An antibody Fv against an actinomycete acyl carrier protein

The site on this acyl carrier protein from Actinomycetes posed a problem of mixed chemistry. Its helices and adjoining loops set acidic side chains right beside aliphatic ones, so a binder had to cover hydrophobic surface without stranding a carboxylate away from water or a polar partner. Every binding effect described here, like every structure, was computed rather than measured.

Target sequence: MAYSEKEILDGLAEIIDEIAGVPAAEVTPEKSFVDDLDIDSLSMVEIAVAAQDKFGVEIPDDQLKDLKTVQDVINYIQK

Starting Fv: VH: EVQLVQSGAEVKKPGESLKISCKASGYISTLPGNGWVRQMPGKGLEWMGIIYPSIGHTRYSPSFQGQVTISADKSISTAYLQWSSLKASDTAMYYCARQAKKKYSFEYWGQGTLVTVSS VL: DIQMTQSPSSLSASVGDRVTITCQASQDEEIYLNWYQQKPGKAPKLLIYDASNLGTGVPSRFSGSGSGTDFTLTISSLQPEDIATYYCQQFSLNLPWTFGQGTKVEIK

A model of the two together, with the target as the first chain:
């Protein structure tokens, strides 16, 4: 399944808004989950699981820790 | 006043299907997670699962995976708990609860739906 | 699974007594620990979230403490309206998000 960056960003913004309460408009590719969006570990796991379901990818826990920004996740999903 | 309102008590026979509902009003309808909690007669609370209605994302307790279906219709701010084939052991009180924003807790609770399954 | 064990299972105390209920997790993980009060025939009510934060409208005689695997709910001066069953509940990185078995509090 191939998704564009925009499709992935829009989907992630919706997921982050729903799970972490961060307004979708604030979710931009350069934002850090921890430093910019104030997303904690539990929310990050729930966001990852939701993203796996939506985009049909696997994000193992050991790789999730390396995904610091929204762009990192976009890049991961596009692999 | 802002509320979570659950559908009324049910008396069913084994093998019947059932879908109970939990409707949010006011600002509670904007809260992210809708959880379901079972309380068997005289027993404690058991977390069954949670749904995030806006994205349809659902997580289940392993004890309930495959036993029930959690769903939502975000257009009417309503979450559902559903059985395809009830058992007598499903007799219990079922609560819905909403997760508070930016908190890992169930701050808002429905009044409960008593489900009685007997022949 | 993380199991939450409460102690005691039940207690009986006099009005004005200090009451302490403990909750112990079976595993040492990052736990967000909540306390709920359930009066007979009623839905649970959030008392304490994330170990020590008072829920909305909760009287100040209730307090929570603890970290790691050991958590405590304290009622500094038990009141007649505090007759209820008290549950701890954990949120963590791993499912399920479990409740303790409950502690029934009665007035002597």
């Amino acid at each position: 399944m191939a998704y564009s960056e925009k499709e992935i960003l829009d989907g992630l913004a919706e997921i982050i808004d729903e799970i972490a309460g961060v307004p979708a408009a604030e979710v931009t590719p350069e934002k850090s989950f921890v430093d910019d969006l104030d997303i904690d570990s539990l929310s990050m796991v729930e966001i990852a699981v939701a993203a796996q379901d939506k985009f049909g990818v696997e994000i193992p826990d050991d790789q999730l820790k390396d995904l610091k920004t929204v762009q990192d996740v976009i890049n991961y999903i596009q692999k | 006043e802002v509320q979570l309102v659950q559908s009324g008590a049910e008396v069913k026979k084994p093998g019947e299907s059932l879908k109970i509902s939990c409707k949010a009003s006011g600002y509670i309808s904007t809260l992210p997670g809708n959880g379901w909690v079972r309380q068997m007669p005289g027993k404690g609370l058991e977390w069954m699962g949670i749904i995030y209605p806006s994205i349809g994302h659902t997580r289940y307790s392993p004890s309930f995976q495959g036993q029930v279906t959690i769903s939502a219709d975000k257009s009417i701010s309503t979450a559902y708990l559903q059985w395809s084939s009830l058992k007598a052991s499903d007799t219990a009180m079922y609560y819905c609860a909403r997760q508070a924003k930016k908190k890992y807790s169930f701050e808002y609770w429905g009044q409960g739906t008593l489900v009685t399954v007997s022949s | 699974d993380i199991q939450m064990t409460q102690s005691p299972s039940s207690l009986s105390a006099s009005v004005g007594d200090r009451v302490t209920i403990t909750c112990q997790a079976s595993q040492d993980e990052e736990i967000y620990l909540n306390w709920y009060q359930q009066k007979p025939g009623k839905a649970p009510k959030l008392l304490i979230y994330d170990a020590s934060n008072l829920g909305t409208g909760v009287p100040s005689r209730f307090s929570g403490s603890g970290s790691g695997t050991d958590f405590t709910l304290t009622i500094s001066s038990l009141q007649p309206e505090d007759i209820a069953t008290y549950y701890c509940q954990q949120f963590s990185l791993n499912l399920p998000w479990t409740f303790g078995q409950g502690t029934k509090v009665e007035i002597k």

Numbering runs sequentially along each chain. Binder residues are marked VH or VL, and unmarked residues belong to the target. Each candidate was compared with the best design up to that point, the parent sequence.

The first candidate, VH R59L in CDR-H2, ranked worse and was dropped. The arginine had formed a salt bridge with E46 while lying against V49. Leucine has no charge to offer the glutamate, a plausible cause, although the model could not place this variant reliably.

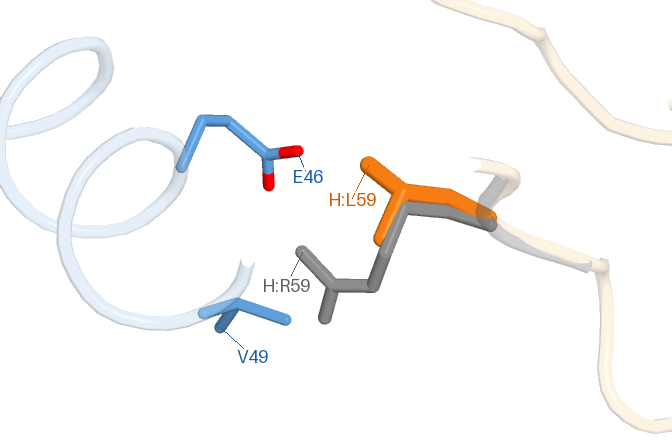
VH R59L near E46 and V49, overlaid on the parent's pose, with the old side chain gray, the new one orange and target residues blue. Only one of the repeated predictions is pictured each time, with dashes for its possible hydrogen bonds; the discussion ignores those that don't recur across predictions.

VH P32R + VH R59S + VL S92A was far less likely to bind, by the model. VH P32 in CDR-H1 had only grazed E18, as VL S92 in CDR-L3 had L42. No dependable structure emerged. Removal of the E46 salt bridge was again a suspect, but the blame could not be apportioned.

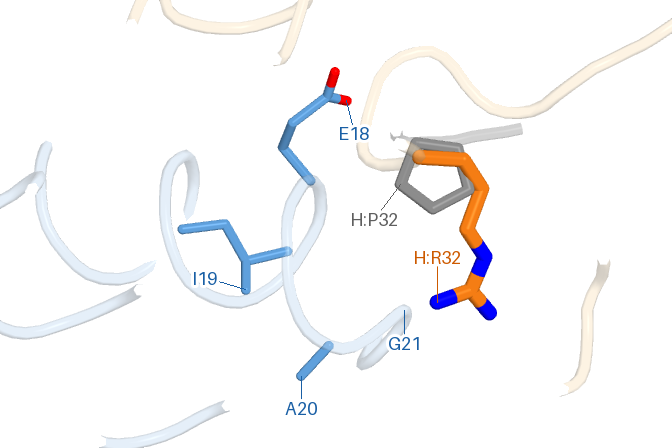
VH P32R near E18, I19, A20 and G21, overlaid on the parent's pose.

With VH P32F + VH Y52G + VH Y104R, predicted binding was greatly reduced, and the parent sequence stood. VH Y52 in CDR-H2 had covered E18 and I19, while VH Y104 in CDR-H3 had hydrogen-bonded to D40 and S43 and rested on L42. The new arrangement was uncertain, but losing both rings probably sacrificed considerable packing.

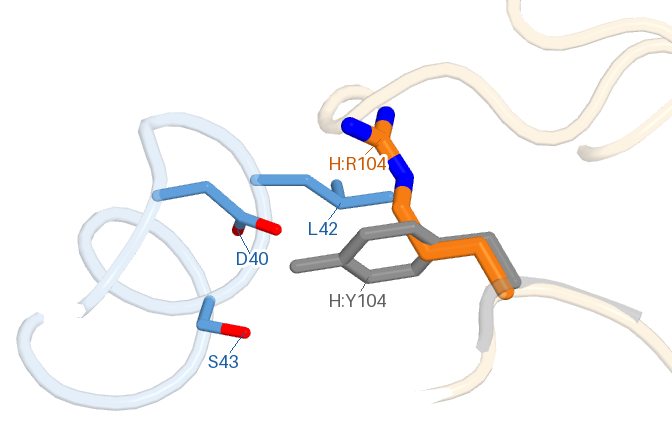
VH Y104R near D40, L42 and S43, overlaid on the parent's pose.

VH Y52T alone ranked far worse and was also set aside. The model found no convincing placement, so the reason is an inference: threonine keeps a hydroxyl but seems too short to replace the ring over E18 and I19.

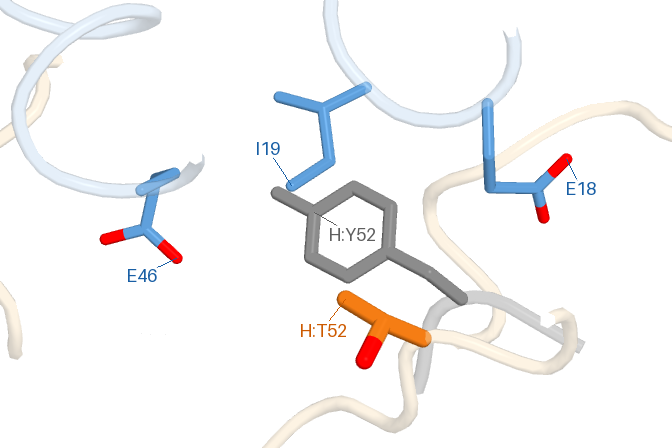
VH Y52T near E18, I19 and E46, overlaid on the parent's pose.

VH Y104H was expected to enhance affinity and became the parent sequence. Histidine kept the hydrogen bond to D40 and the packing on D40 and L42, but gave up tyrosine's hydrogen bonds to S43. Elsewhere, VH Y52 gained a hydrogen bond to E46. The smaller polar ring may have let the Fv settle more comfortably.

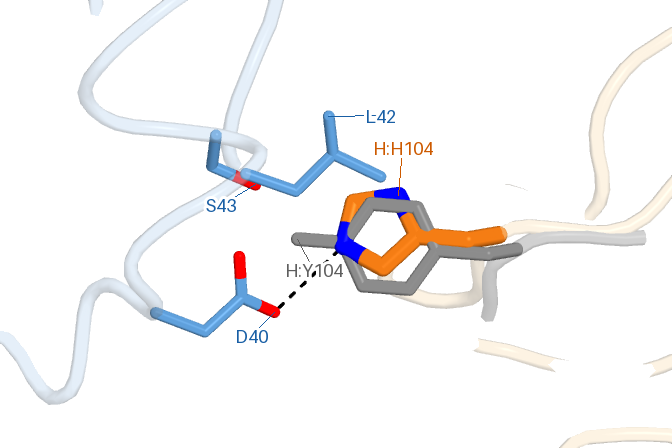
VH Y104H with D40, L42 and S43.

VL F91Y, in CDR-L3, reduced predicted binding and was not kept. Both rings leaned on L42. VH K101 gained a salt bridge with D17, but VH Y52 lost its bond to E46. The added hydroxyl, with no evident partner beside a leucine, may have nudged the interface.

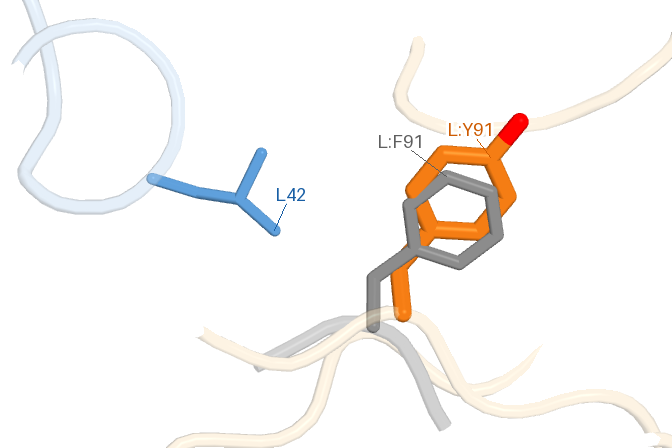
VL F91Y with L42.

Next came VH Y52N + VH I55L + VL F91L, which ranked far worse and was discarded. It removed the rings over I19 and L42 and reshaped VH I55, the CDR-H2 residue nestled among E14, I15, E18 and I19. Poorer packing was a reasonable guess, but there was no trustworthy structure to check.

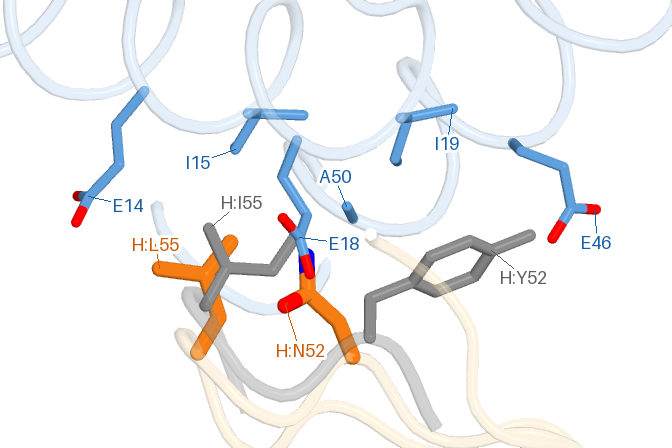
VH I55L and VH Y52N near E14, I15, E18, I19, E46 and A50, overlaid on the parent's pose.

VL L93G, in CDR-L3, left predicted binding essentially unchanged, so the parent sequence stayed. Leucine had lain against S41 and L42, whereas glycine merely brushed L42 and V45. Apparently the leucine had contributed little despite touching the target.

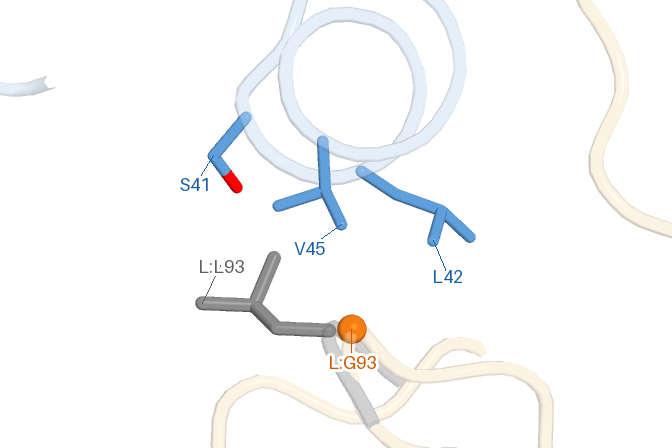
VL L93G with S41, L42 and V45.

VL F91M was less likely to bind, by the model, and went no further. Methionine hardly reached L42, where phenylalanine had sat firmly, and VL W97 lost its contact with E46. A flexible chain seemed a poor replacement for a rigid, nonpolar ring.

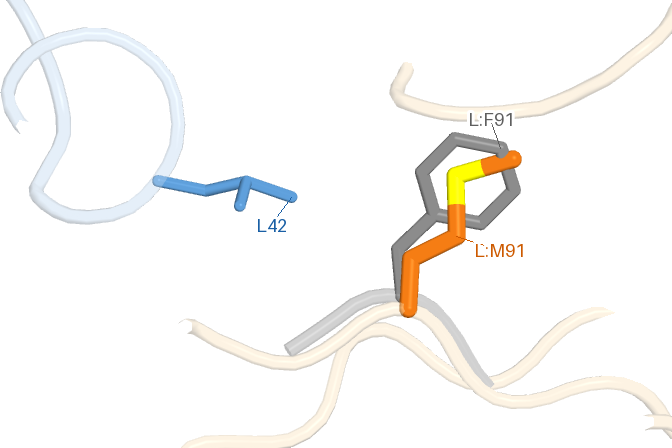
VL F91M with L42.

VH S54I + VL S92G + VL L93R improved predicted binding, and all three were carried forward. In CDR-H2, isoleucine gave up serine's side-chain hydrogen bond to E18, kept the backbone one and extended the packing to E14. VL G92, like the serine before it, scarcely met L42. VL R93 traded packing on L42 for V45, hydrogen-bonded to the side chain and backbone of S41, and formed a salt bridge with D61. Arginine's reach and charge suited these partners, but this candidate could not divide the credit.

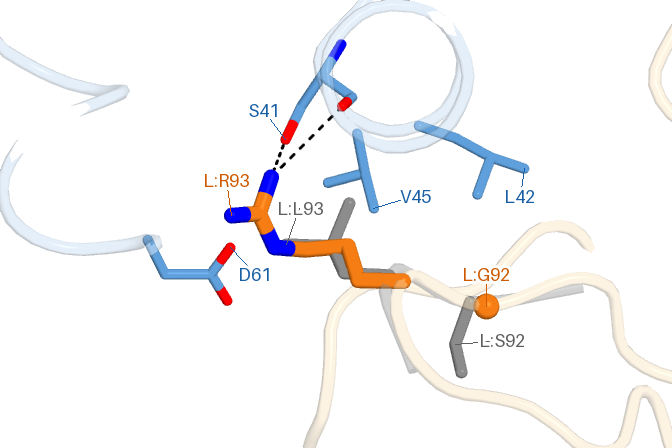
VL L93R and VL S92G with S41, L42, V45 and D61.

VH I54H + VH K101S + VL R93N was expected to reduce affinity sharply and was rejected. Histidine lost the contact with E14, and serine in CDR-H3 only skimmed G21, which lysine had pressed against. Asparagine kept V45 and a hydrogen bond to S41, but lost the S41 backbone and D61. The bond from VH Y52 to E46 vanished too, as did packing by VH K102 and VL F91. Removing two positive charges opposite an acidic surface may have contributed.

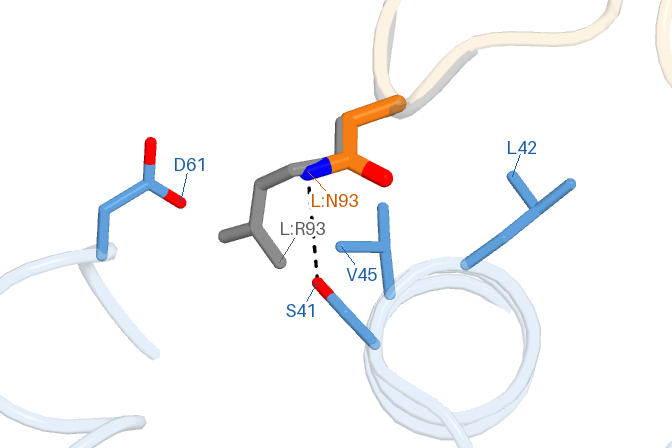
VL R93N with S41, L42, V45 and D61.

VH K102G, in CDR-H3, ranked about the same and was not adopted. The lysine had rested on G21, while glycine made only glancing contact with A20 and G21. VH K101 gained a salt bridge with D17 as VL R93 lost its own with D61, so this lysine was either dispensable or compensated for.

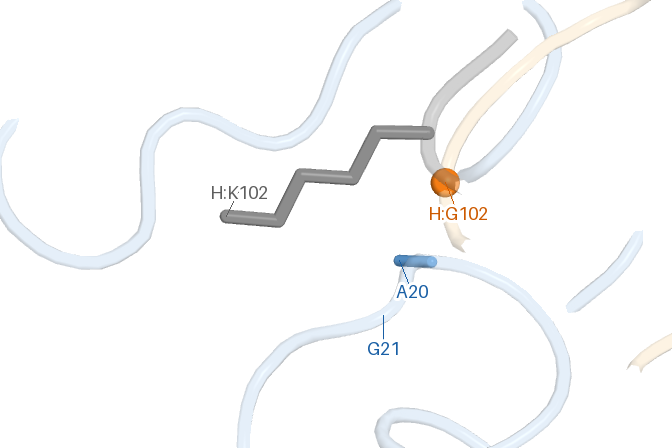
VH K102G with A20 and G21.

For VH Y52L + VH R59S + VH K101Y, predicted binding fell steeply, leaving the parent sequence in place. The substitutions removed both polar partners of E46 and replaced the lysine on G21. No reliable complex was obtained, though the outcome echoed the earlier changes to VH Y52 and VH R59.

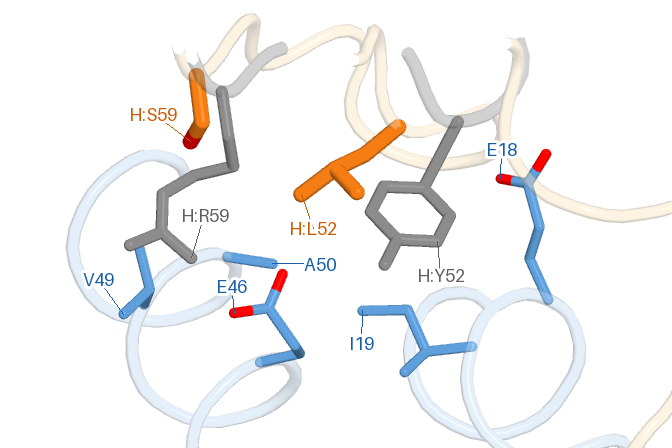
VH Y52L and VH R59S near E18, I19, E46, V49 and A50, overlaid on the parent's pose.

The reversion VH I54S ranked worse, and isoleucine was retained. Serine hydrogen-bonded to E18 but no longer reached E14. The bond from VH Y52 to E46, one from VL R93 to S41, and the packing of VL F91 on L42 were also lost. This isolated a benefit of the isoleucine, probably from covering the nonpolar stems of both glutamates and steadying the interface.

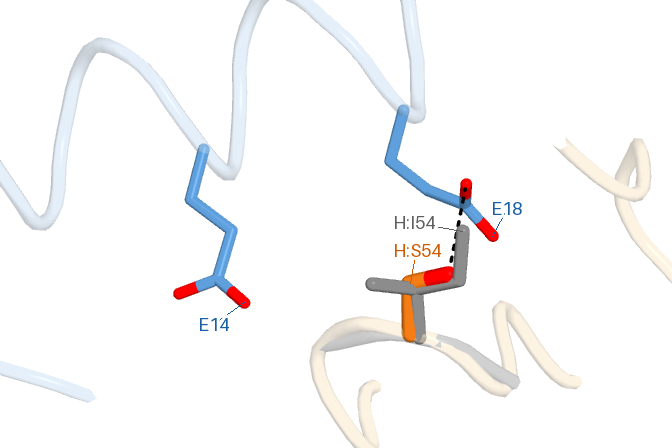
VH I54S with E14 and E18.

VH P32S was more likely to bind, by the model, and became the parent sequence. Proline had barely met E18, whereas serine hydrogen-bonded to its backbone. VH K101 picked up the D17 salt bridge while VL R93 released D61. Since the same exchange had accompanied the neutral VH K102G, the new hydrogen bond was the likelier explanation.

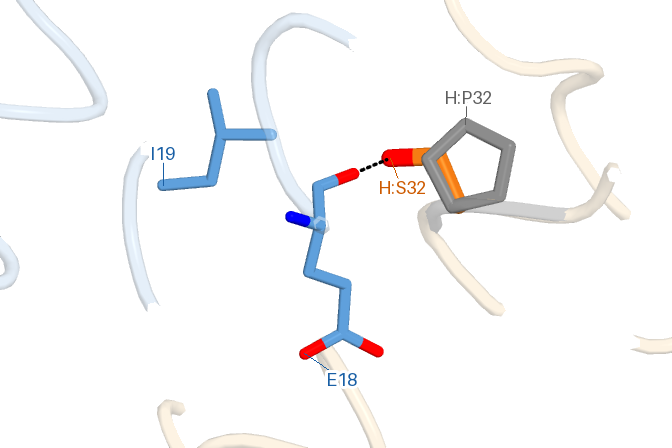
VH P32S with E18 and I19.

VH Y52H + VH I55L + VL Y32N reduced predicted binding and was not retained. Histidine kept E18 but lost I19 and the bond to E46, and leucine also let go of I19. Asparagine in CDR-L1 still touched L42, as tyrosine had. VH K101 and VH K102 found new backbone hydrogen bonds, to D17 and I19 respectively, but VH R59 lost its salt bridge, VH K102 left G21 and VL F91 left L42. Uncovering I19 and abandoning E46 plausibly outweighed the gains.

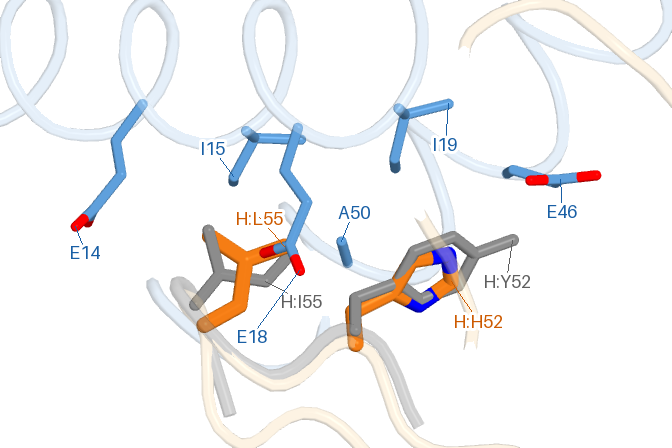
VH I55L and VH Y52H with E14, I15, E18, I19, E46 and A50.

The best design overall therefore carried VH P32S + VH S54I + VH Y104H + VL S92G + VL L93R. It ranked far better than the start, and its interface was modelled with confidence.

Final Fv: VH: EVQLVQSGAEVKKPGESLKISCKASGYISTLSGNGWVRQMPGKGLEWMGIIYPIIGHTRYSPSFQGQVTISADKSISTAYLQWSSLKASDTAMYYCARQAKKKHSFEYWGQGTLVTVSS VL: DIQMTQSPSSLSASVGDRVTITCQASQDEEIYLNWYQQKPGKAPKLLIYDASNLGTGVPSRFSGSGSGTDFTLTISSLQPEDIATYYCQQFGRNLPWTFGQGTKVEIK

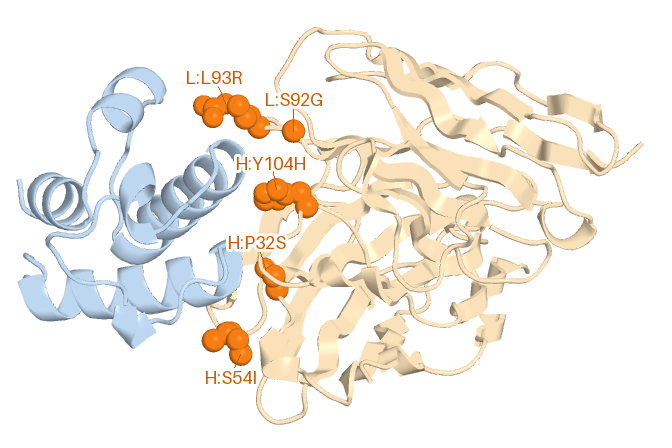
The final complex, with the target pale blue, the binder pale orange and the side chains that differ from the start as orange spheres.

For this target, the predictions favored nonpolar cover with well-placed polar partners. Along the helix from E14 to I19, that meant tyrosine at VH 52, isoleucine at VH 54 and a small hydrogen-bond donor, serine, at VH 32. Isoleucine at VH 55 packed there too, though it was never varied alone. E46 was best served by arginine at VH 59 together with the VH Y52 hydroxyl. Around D40 and L42, the model preferred histidine at VH 104 and phenylalanine at VL 91. Arginine at VL 93 fitted S41 and V45, but its own contribution was not isolated, and its bridge to D61 came and went, as did that of VH K101 to D17. The changes to avoid, by these predictions, were shrinking VH Y52, removing the charge of VH R59, returning VH 54 to serine, and making VL F91 more polar or more flexible.